# Fitting an antibody to a TonB C-terminal domain

The target is a TonB C-terminal domain-containing protein from Hyphomicrobiales, possibly just one domain of it: MPTEGGDELLSYKEIVFGLLERAKQYPQSARERGAHGSAVVSFTLNDAGDLTNVSLLQSSGETDLDIESLALVSRAAPFPRPPLGAQRSFAAEITFGLERND

The starting binder is an antibody Fv: VH: EVQLLESGGGVVQPGGSLRLSCAASGFGNDFLISNWVRQAPGRGLEWVSAILETGGSTYYADSVKGRFTISRDNSKNTLYLQMNSLRAEDTAVYYCAKENDIDSGDDGGIVIAYWGQGTLVTVSS VL: DIVMTQSPLSLPVTPGEPASISCRSSQSLVNLIGKNQLDWYLQKPGQSPQLLIYLASNRASGVPDRFSGSGSGTDFTLKISRVEAEDVGVYYCMQSLQLPYTFGQGTRLEIK

Modelled complex:
């Protein structure tokens, strides 16, 4: 029987950030231009895990990467219900880097 | 009760260095974004720098970029500002200002709700 | 950078009378969900700033009902329905939409 101690369980924050990574999509328009960069998004969840606030704190310098940074948060919603006392607001740097196409 | 206490201010010559500290206590959750905000004597507020508590990404006002470095030690609940190549225009009270959640309902958001008392930095020739 | 402009810069008020402070931004402060990322702070004499209003219209905990915020987009107003002596200080609006965060110049409220 697997151990369910705190060291082996993801925190609510880790779950949320994992969902963001899974929802991230590199925009085709940015990929075709070879565009890359990082944006900062902030967002807030209510007690049910619904998205109630989101904004772009720092532009990546590329409009389509900025749009995707906001869109991926919306796509990842609704998030799992936050545990009582869990942090429900987040500020995340979203990085779009290109792998070499060989 | 959350308390933020800045220290490390003082008088320094142009070109000198200082390191500011902000110790946080009484807080049950991590902060989301930690900021330094300064206020020159008799003047308004100016944002200086921020660090994201998750991931540690740092951001700077153009006026200090390359001269100031924000950092933190989460084991000590302490925020730092290393200030190098100080100039007369850097003379100000420096506030530690920390952001966190403010509301659990539909009016929720991230705000700077916690400010320290400030520490005075004077750069004089 | 988003430029924040307050008016008036100096506001002498008779106790018991209303006060109104204007804040304008150089671009819209509306975020993706339609909320305005505009906060108000009061700095009382000799003190650090304290949050009064967040997201344009929500009072922070412990802030009296006589304070109210309104506005949308680029134009925002802080109102005090009946000024009391303890309201003396400098009022700042701040945009929290994007870095660098920027403040208005401040409005000094004084009892005349």
């Amino acid at each position: 029987m697997p151990t369910e101690g705190g060291d082996e369980l993801l925190s609510y924050k880790e779950i949320v950030f994992g969902l963001l990574e899974r929802a991230k999509q590199y925009p085709q328009s940015a990929r075709e231009r070879g565009a890359h960069g990082s944006a900062v998004v902030s967002f807030t969840l209510n007690d049910a895990g619904d998205l109630t606030n989101v904004s772009l704190l720092q532009s990546s310098g590329e409009t389509d990467l900025d749009i995707e940074s906001l869109a991926l948060v919306s796509r990842a919603a609704p998030f799992p219900r936050p545990p009582l006392g869990a942090q429900r607001s987040f500020a995340a740097e979203i990085t779009f880097g290109l792998e070499r196409n060989d | 009760e959350v308390q933020l206490l800045e220290s490390g201010g003082g008088v320094v010559q142009p070109g000198g260095s200082l390191r500011l500290s902000c110790a946080a206590s009484g807080f049950g959750n991590d902060f989301l974004i930690s900021n330094w905000v300064r206020q020159a004597p008799g003047r308004g507020l100016e944002w200086v720098s921020a660090i994201l508590e998750t991931g540690g990404s740092t951001y700077y006002a153009d006026s200090v970029k390359g001269r100031f470095t924000i950092s933190r030690d989460n084991s000590k609940n302490t925020l730092y500002l290393q200030m190098n190549s100080l100039r007369a225009e850097d003379t100000a009270v420096y506030y530690c200002a920390k952001e966190n959640d403010i509301d659990s309902g539909d009016d929720g958001g991230i705000v700077i709700a916690y400010w320290g008392q400030g520490t005075l930095v004077t750069v004089s020739s | 950078d988003i430029v924040m402009t307050q008016s008036p810069l100096s506001l002498p008020v008779t106790p018991g009378e209303p006060a109104s402070i204007s804040c304008r931004s150089s671009q819209s402060l509306v975020n993706l969900i339609g909320k305005n990322q505009l906060d108000w702070y009061l700095q009382k004499p000799g003190q650090s700033p304290q949050l009064l209003i967040y997201l344009a219209s929500n009072r922070a905990s412990g802030v009296p009902d006589r304070f109210s915020g309104s506005g949308s987009g680029t134009d925002f107003t802080l109102k005090i329905s009946r000024v009391e002596a303890e309201d003396v200080g400098v009022y700042y609006c701040m945009q929290s939409l994007q870095l660098p965060y920027t403040f208005g110049q401040g409005t000094r409220l004084e009892i005349k």

The site is mostly β-strand, covering V40 to T44, T52 to Q58 and S89 to E93. Loops contribute residues such as D47, Q87 and R88, and helices supply K13, F17 and L70. Binder residues always carry VH or VL here, and unmarked residues belong to the target. Numbering runs sequentially along each chain.

All structures and binding outcomes below are computed, and none has been checked by experiment. Each variant is compared with its parent, the best design up to that point.

## The CDR loops along the target's strands

What happens when VH S104W is paired with VL K35T? Predicted affinity is lower, so the starting design remains the parent. The serine only grazes the target, and the tryptophan finds no lasting contact. The threonine drops the lysine's hydrogen bond to the T52 backbone, while VL Q37 loses its bond to N53. Giving up polar contacts for nothing in return may explain the decline.

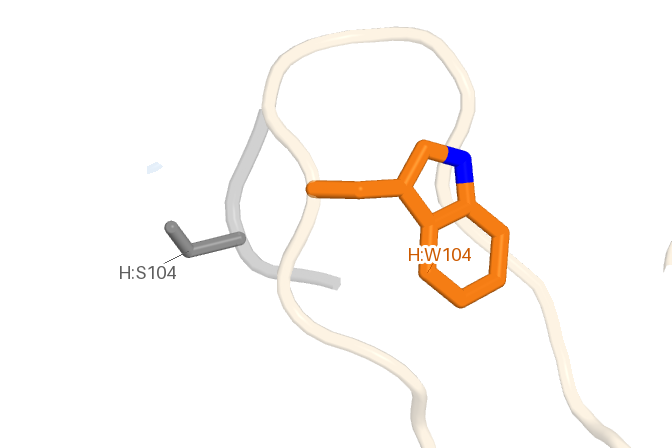
VH S104W, with the old binder laid onto the new pose; old side chains are gray, new ones orange and target residues blue, though none is close enough to appear here. Each close-up shows one of several predicted models, with close polar atoms joined by dashes; some don't hold up in repeat predictions, and the text doesn't count them.

How do VH L52W and VH D101E fare together? They are computed to be strongly unfavorable and are discarded. In the parent, the leucine rests against V40, and the aspartate touches S89 and hydrogen-bonds to the R88 backbone. The variant cannot be placed reliably, so its contacts are unknown. The bulky tryptophan may crowd the surface around V40, but that is an inference.

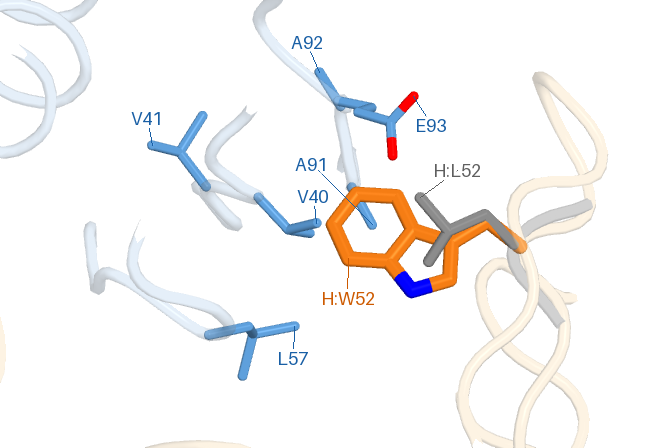
VH L52W laid onto the parent's pose, near V40, L57, A91 and E93.

What about VL I33Y with VL K35L? Predicted affinity is about the same, and the parent stays. Tyrosine covers L51 through V54 just as isoleucine does, and leucine trades the bond to T52 for packing against N53. VL Q37 switches its hydrogen bond from N53 to S55, and VL N31 loses its bond to the V54 backbone. This part of CDR-L1 seems to accept several arrangements.

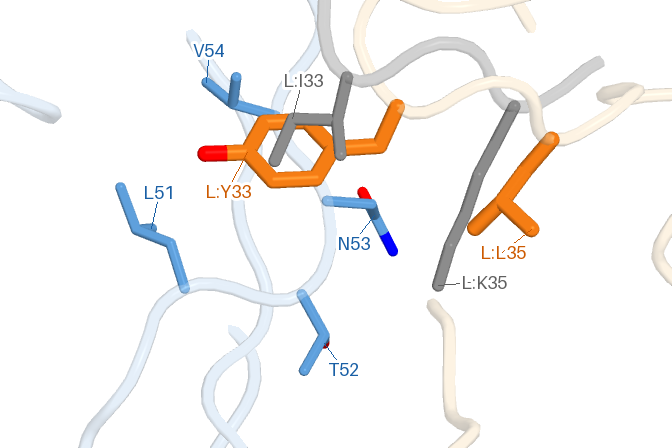
VL I33Y and VL K35L beside L51, T52, N53 and V54.

What do two threonines, VH D30T and VL L99T, do? They are expected to reduce affinity sharply, and neither is kept. The original aspartate forms a salt bridge with K13 and uses its backbone to bond to Q87, while the leucine pairs backbone to backbone with L57. No trustworthy pose emerges for the variant. Threonine branches close to the main chain and could disturb either loop, but the two effects cannot be separated.

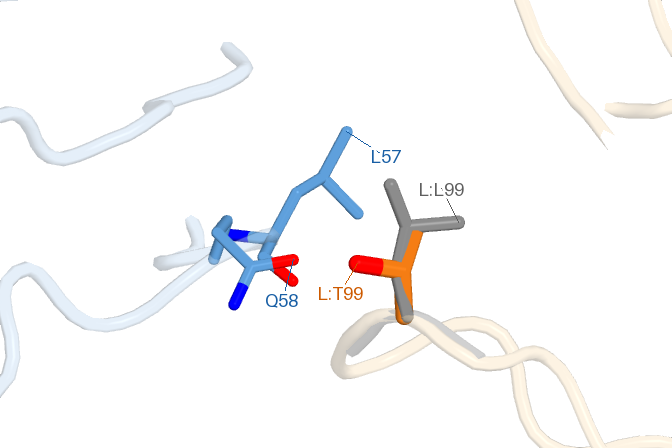
VL L99T laid onto the parent's pose, next to L57 and Q58.

Does removing a hydroxyl with VH Y59F matter? The mutation is computed to be neutral, and the parent keeps its tyrosine. Phenylalanine loses the hydrogen bond to E93 but still lies against V40 and Q58, and VL Q37 gains a bond to S55. The ring appears to matter more than its hydroxyl.

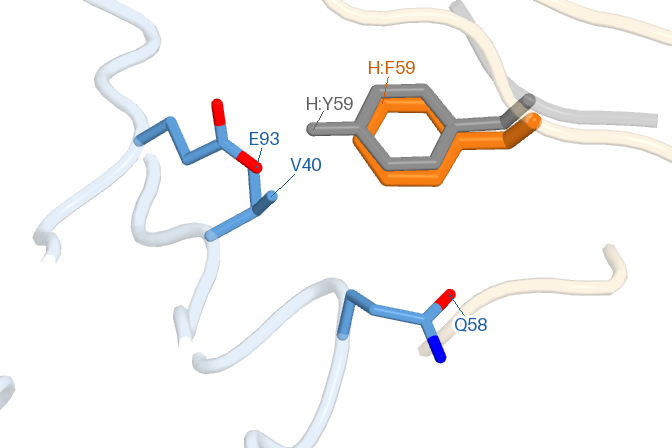
VH Y59F with V40, Q58 and E93.

## CDR-H3 and its neighbors

How does the interface respond to VH G105I and VH I110V? Predicted affinity falls, and the pair is dropped. The new isoleucine stays at the fringe, like the glycine before it, and the shorter valine no longer sits snugly on S89. VH L32 shifts from Q87 to F90, and VH D101 loses its bond to the R88 backbone. A looser fit around R88 and S89 is a plausible cause.

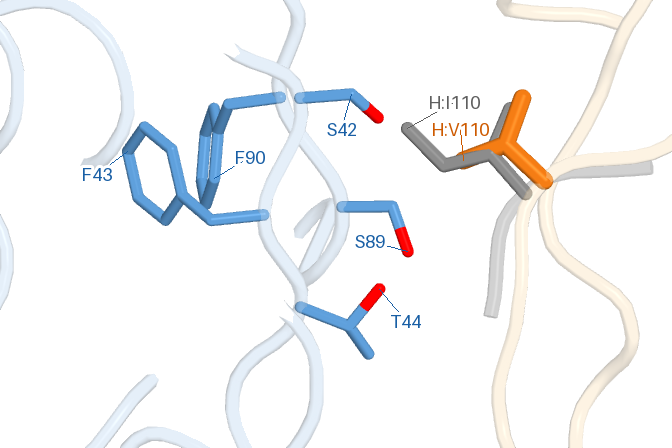
VH I110V facing S42, T44, S89 and F90.

What comes of combining VH L52V with VL S96P? Expected affinity hardly moves, leaving the parent in place. Valine only skims V40, where leucine makes firm contact, and proline is as marginal to L57 as serine is. VH Y59 also loses its bond to E93. A modest trim at VH position 52 seems tolerable.

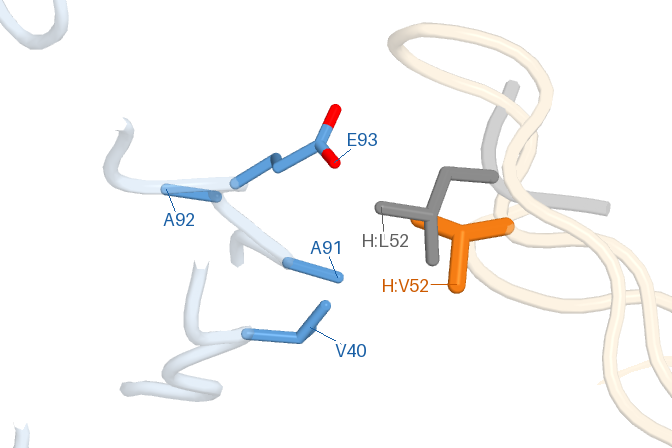
VH L52V near V40, A91, A92 and E93.

And VH D101T with VH G105Y? This combination is computed to be unfavorable and is set aside. Threonine touches S89 and hydrogen-bonds to it, but lacks the aspartate's bond to the R88 backbone. The tyrosine makes no stable contact, and a new bond from VL Q37 to S55 does not rescue the variant. A carboxylate, which readily accepts hydrogen bonds from backbone amides, may suit VH position 101 better.

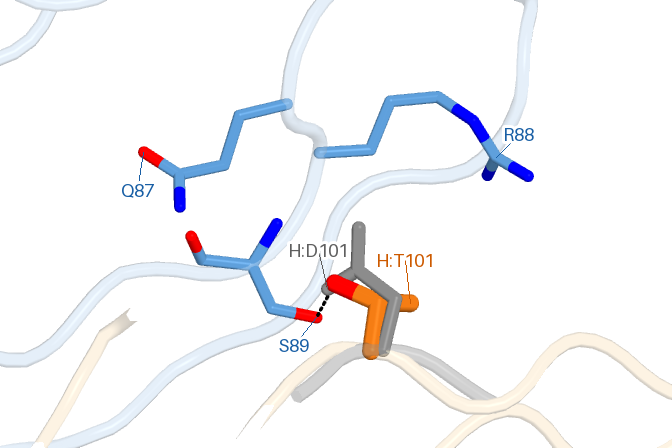
VH D101T beside Q87, R88 and S89.

Where do VH D106N and VL Y101I lead? They are expected to reduce affinity, so the parent is unchanged. Both original residues contact the target only lightly, and the isoleucine loses touch with L57. Elsewhere, the backbones of VH S104 and VH G105 gain bonds to R88 and T52, respectively, while VH D101 lets go of R88 and VL Q37 lets go of N53. The cost may come indirectly, through a rearranged CDR-H3.

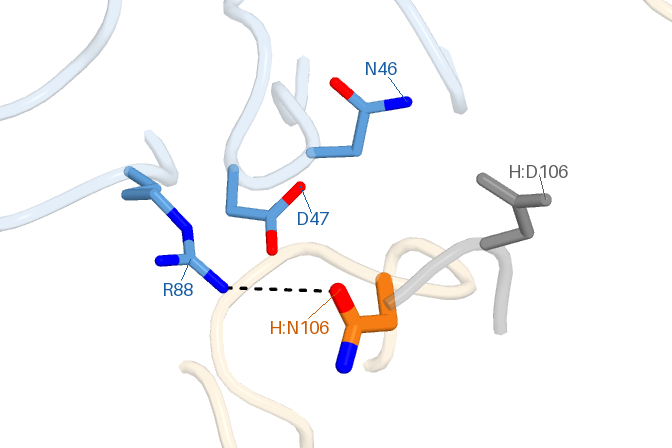
VH D106N, with the old binder laid onto the new pose, near N46, D47 and R88.

What if VH D101L and VL Q98I make two polar positions hydrophobic? Predicted affinity is much lower, and both are rejected. Leucine lies against T44 and R88, and isoleucine makes closer contact with L56 than glutamine does. VH N100 even gains a bond to S89, although VH Y59 loses its own to E93. A leucine side chain cannot hydrogen-bond to the R88 backbone, and the added packing apparently makes a poor substitute.

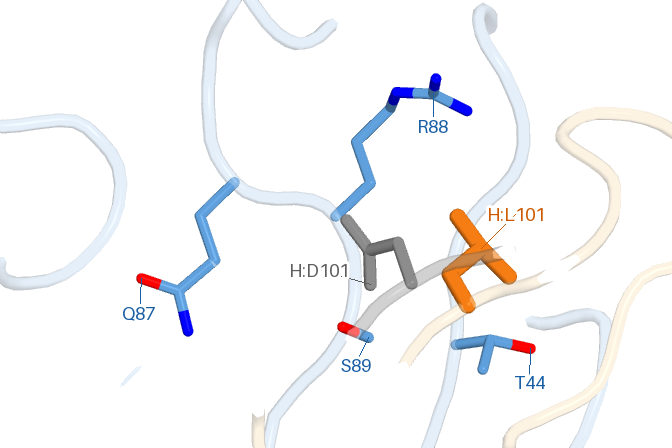
VH D101L among T44, Q87, R88 and S89.

## CDR-L1 and the strand around V54

What does VL I33M do alone? It is expected to enhance affinity, and this variant becomes the parent. Methionine keeps contact with T52, N53 and V54 while leaving L51. Its neighbor VL L32 gains a backbone-to-backbone hydrogen bond with V54, as the bonds from VL N31 to V54 and VL Q37 to N53 disappear. The flexible, unbranched side chain may let the loop settle against the strand.

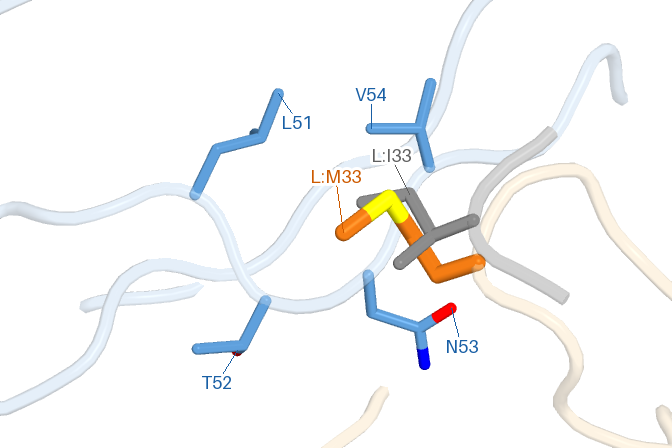
VL I33M along L51, T52, N53 and V54.

How do VH G109S and VL L32N affect this parent? Predicted affinity is higher, and both are carried forward. Serine, like glycine, merely brushes T44, N53 and S89. Asparagine preserves the V54 backbone pairing and the L70 contact, and adds packing against V54. VL N31 now touches S55 and the VL L97 backbone bonds to it, while VH G108 loses a backbone bond to N53. The contacts suggest a better VL fit, though neither mutation is tested alone.

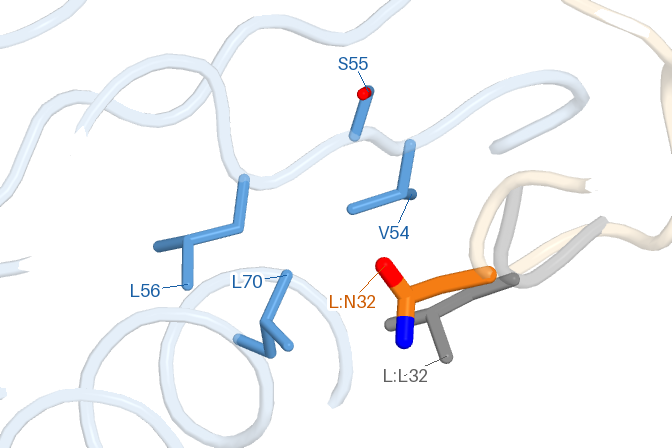
VL L32N with V54, S55, L56 and L70.

## The S89 strand and the wider interface

What follows from VH L32I together with VH D101E? The pair is computed to be favorable and joins the parent. Isoleucine extends the leucine's contacts with Q87 and S89 to include F90 and A91. Glutamate retains the bonds that aspartate makes in this parent, to the R88 and S89 backbones and the S89 side chain, and also reaches Q87. Farther off, VL N32 gains a bond to the L56 backbone.

The credit is shared, but glutamate evidently fits here. That points toward VH L52W as the trouble in the earlier pairing, although the parent has changed since.

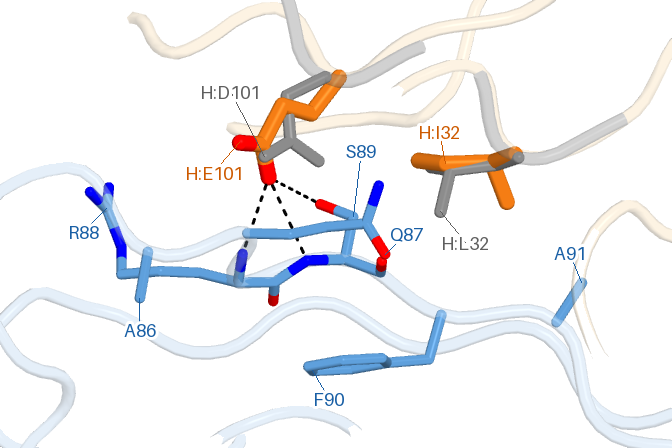
VH D101E and VH L32I along the stretch from A86 to A91.

What is the effect of VH L52G with VH I110L? Predicted affinity drops steeply, and neither is retained. The new leucine still meets S89, but glycine gives up the contacts with V40, A91 and E93. Hydrogen bonds from VH D30 to Q87 and VH T54 to K13 also vanish, despite a few gains elsewhere. Removing the whole side chain at VH position 52 probably takes away support that even valine can provide.

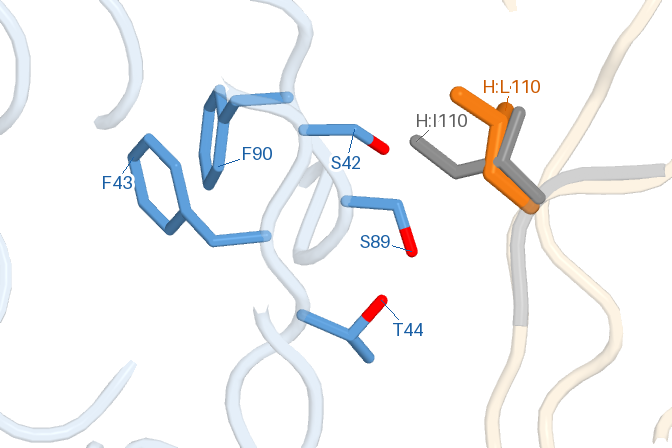
VH I110L facing S42, T44, S89 and F90.

How does VH Y59F behave alongside VH G108R? Computed affinity is essentially level, so the parent stands. Phenylalanine again keeps its packing and loses the E93 bond. Where glycine has little contact, arginine lies against T44 and R88, bonds to the L45 backbone and forms a salt bridge with D47. Repulsion from the nearby positive charge of R88, along with lost VL contacts at S55 and L56, may cancel those gains.

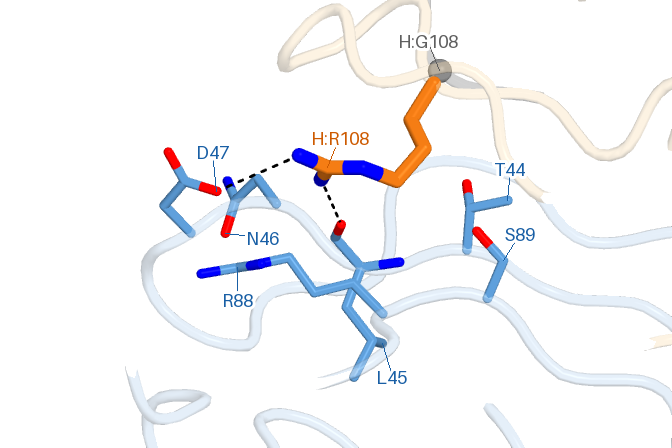
VH G108R among T44, L45, D47 and R88.

What happens with VH T54G and VH E101F? They are expected to reduce affinity and are left behind. Glycine loses the threonine's hydrogen bond to K13 and most of its contact with K13 and F17. Phenylalanine covers T44, R88 and S89 but makes none of the glutamate's hydrogen bonds. Either loss could matter, and the second fits the earlier declines when this carboxylate is removed.

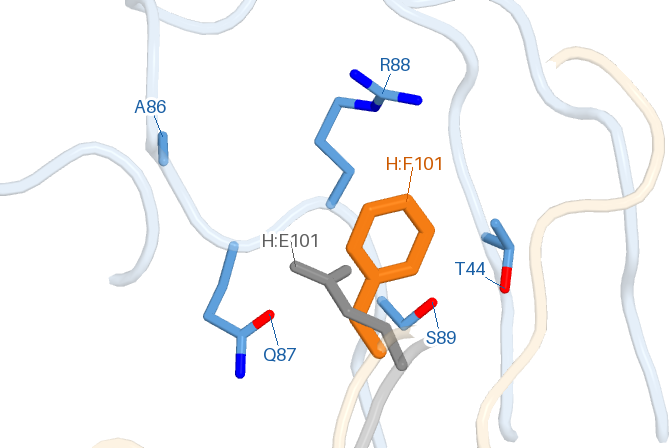
VH E101F beside T44, Q87, R88 and S89.

Does VL Q98A change anything? Predicted affinity is about equal, and the parent is retained. Glutamine only grazes L56 and L57, and alanine still grazes L57, so the longer side chain seems to contribute little.

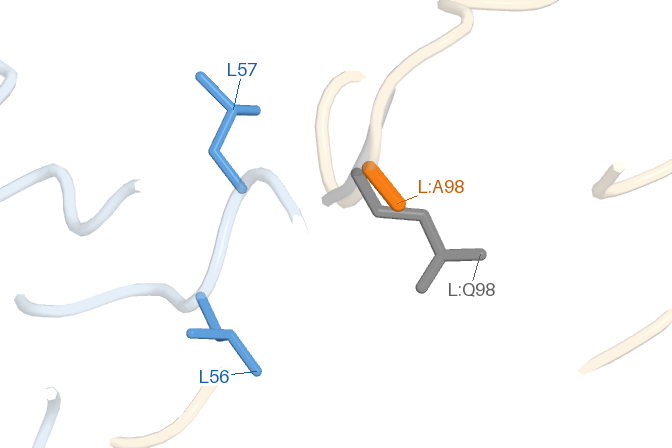
VL Q98A next to L56 and L57.

What do VH T54R and VH G108L bring? The computed effect is neutral, and they are not adopted. Arginine keeps the F17 contact but loses K13, while leucine adds packing against T44 and R88 and uses its backbone to bond to N53. Elsewhere, VH N100 gains a bond to Q87, VH L52 leaves A91 and VL N32 loses its bond to L56. Gains and losses may simply balance.

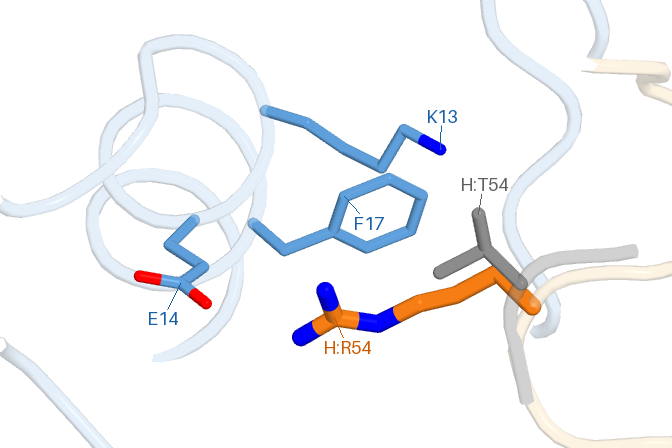
VH T54R near K13, E14 and F17.

## The whole interface

The best design carries VH L32I, VH D101E, VH G109S, VL L32N and VL I33M. Its predicted affinity is far higher than that of the start, and its interface is modelled with confidence.

Its sequence is: VH: EVQLLESGGGVVQPGGSLRLSCAASGFGNDFIISNWVRQAPGRGLEWVSAILETGGSTYYADSVKGRFTISRDNSKNTLYLQMNSLRAEDTAVYYCAKENEIDSGDDGSIVIAYWGQGTLVTVSS VL: DIVMTQSPLSLPVTPGEPASISCRSSQSLVNNMGKNQLDWYLQKPGQSPQLLIYLASNRASGVPDRFSGSGSGTDFTLKISRVEAEDVGVYYCMQSLQLPYTFGQGTRLEIK

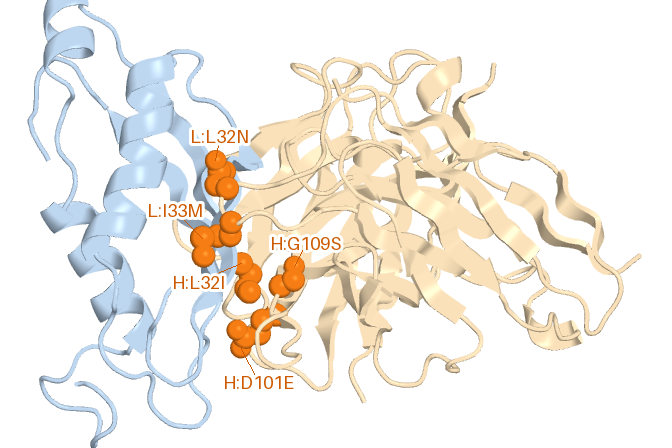
The final complex, with the target in pale blue, the binder in pale orange and the side chains that differ from the start as orange spheres.

The predictions favor a binder that hydrogen-bonds to the target's backbone in two places. At R88 and S89, they favor a carboxylate at VH position 101, flanked by aliphatic packing from VH I32 and VH I110. Along T52 to L57, they favor backbone pairing through VL N32 and VL L99, with a flexible methionine at VL position 33.

Around V40, the preferred side chains appear to be a medium-sized aliphatic one at VH position 52 and an aromatic ring at VH position 59, whose hydroxyl is optional. VH T54 covers K13 and F17. VL position 98 tolerates alanine, and larger residues at VH position 108 add contacts without a net predicted gain in the pairs tried.

The cautions all come from paired mutations, so they are less certain for any single residue. The predictions disfavor tryptophan or glycine at VH position 52, replacing VH I110, combining VH D30T with VL L99T, and adding bulk at VH positions 104 and 105. Most consistently, they disfavor trading the carboxylate at VH position 101 for an uncharged side chain, even one that packs against more of the target.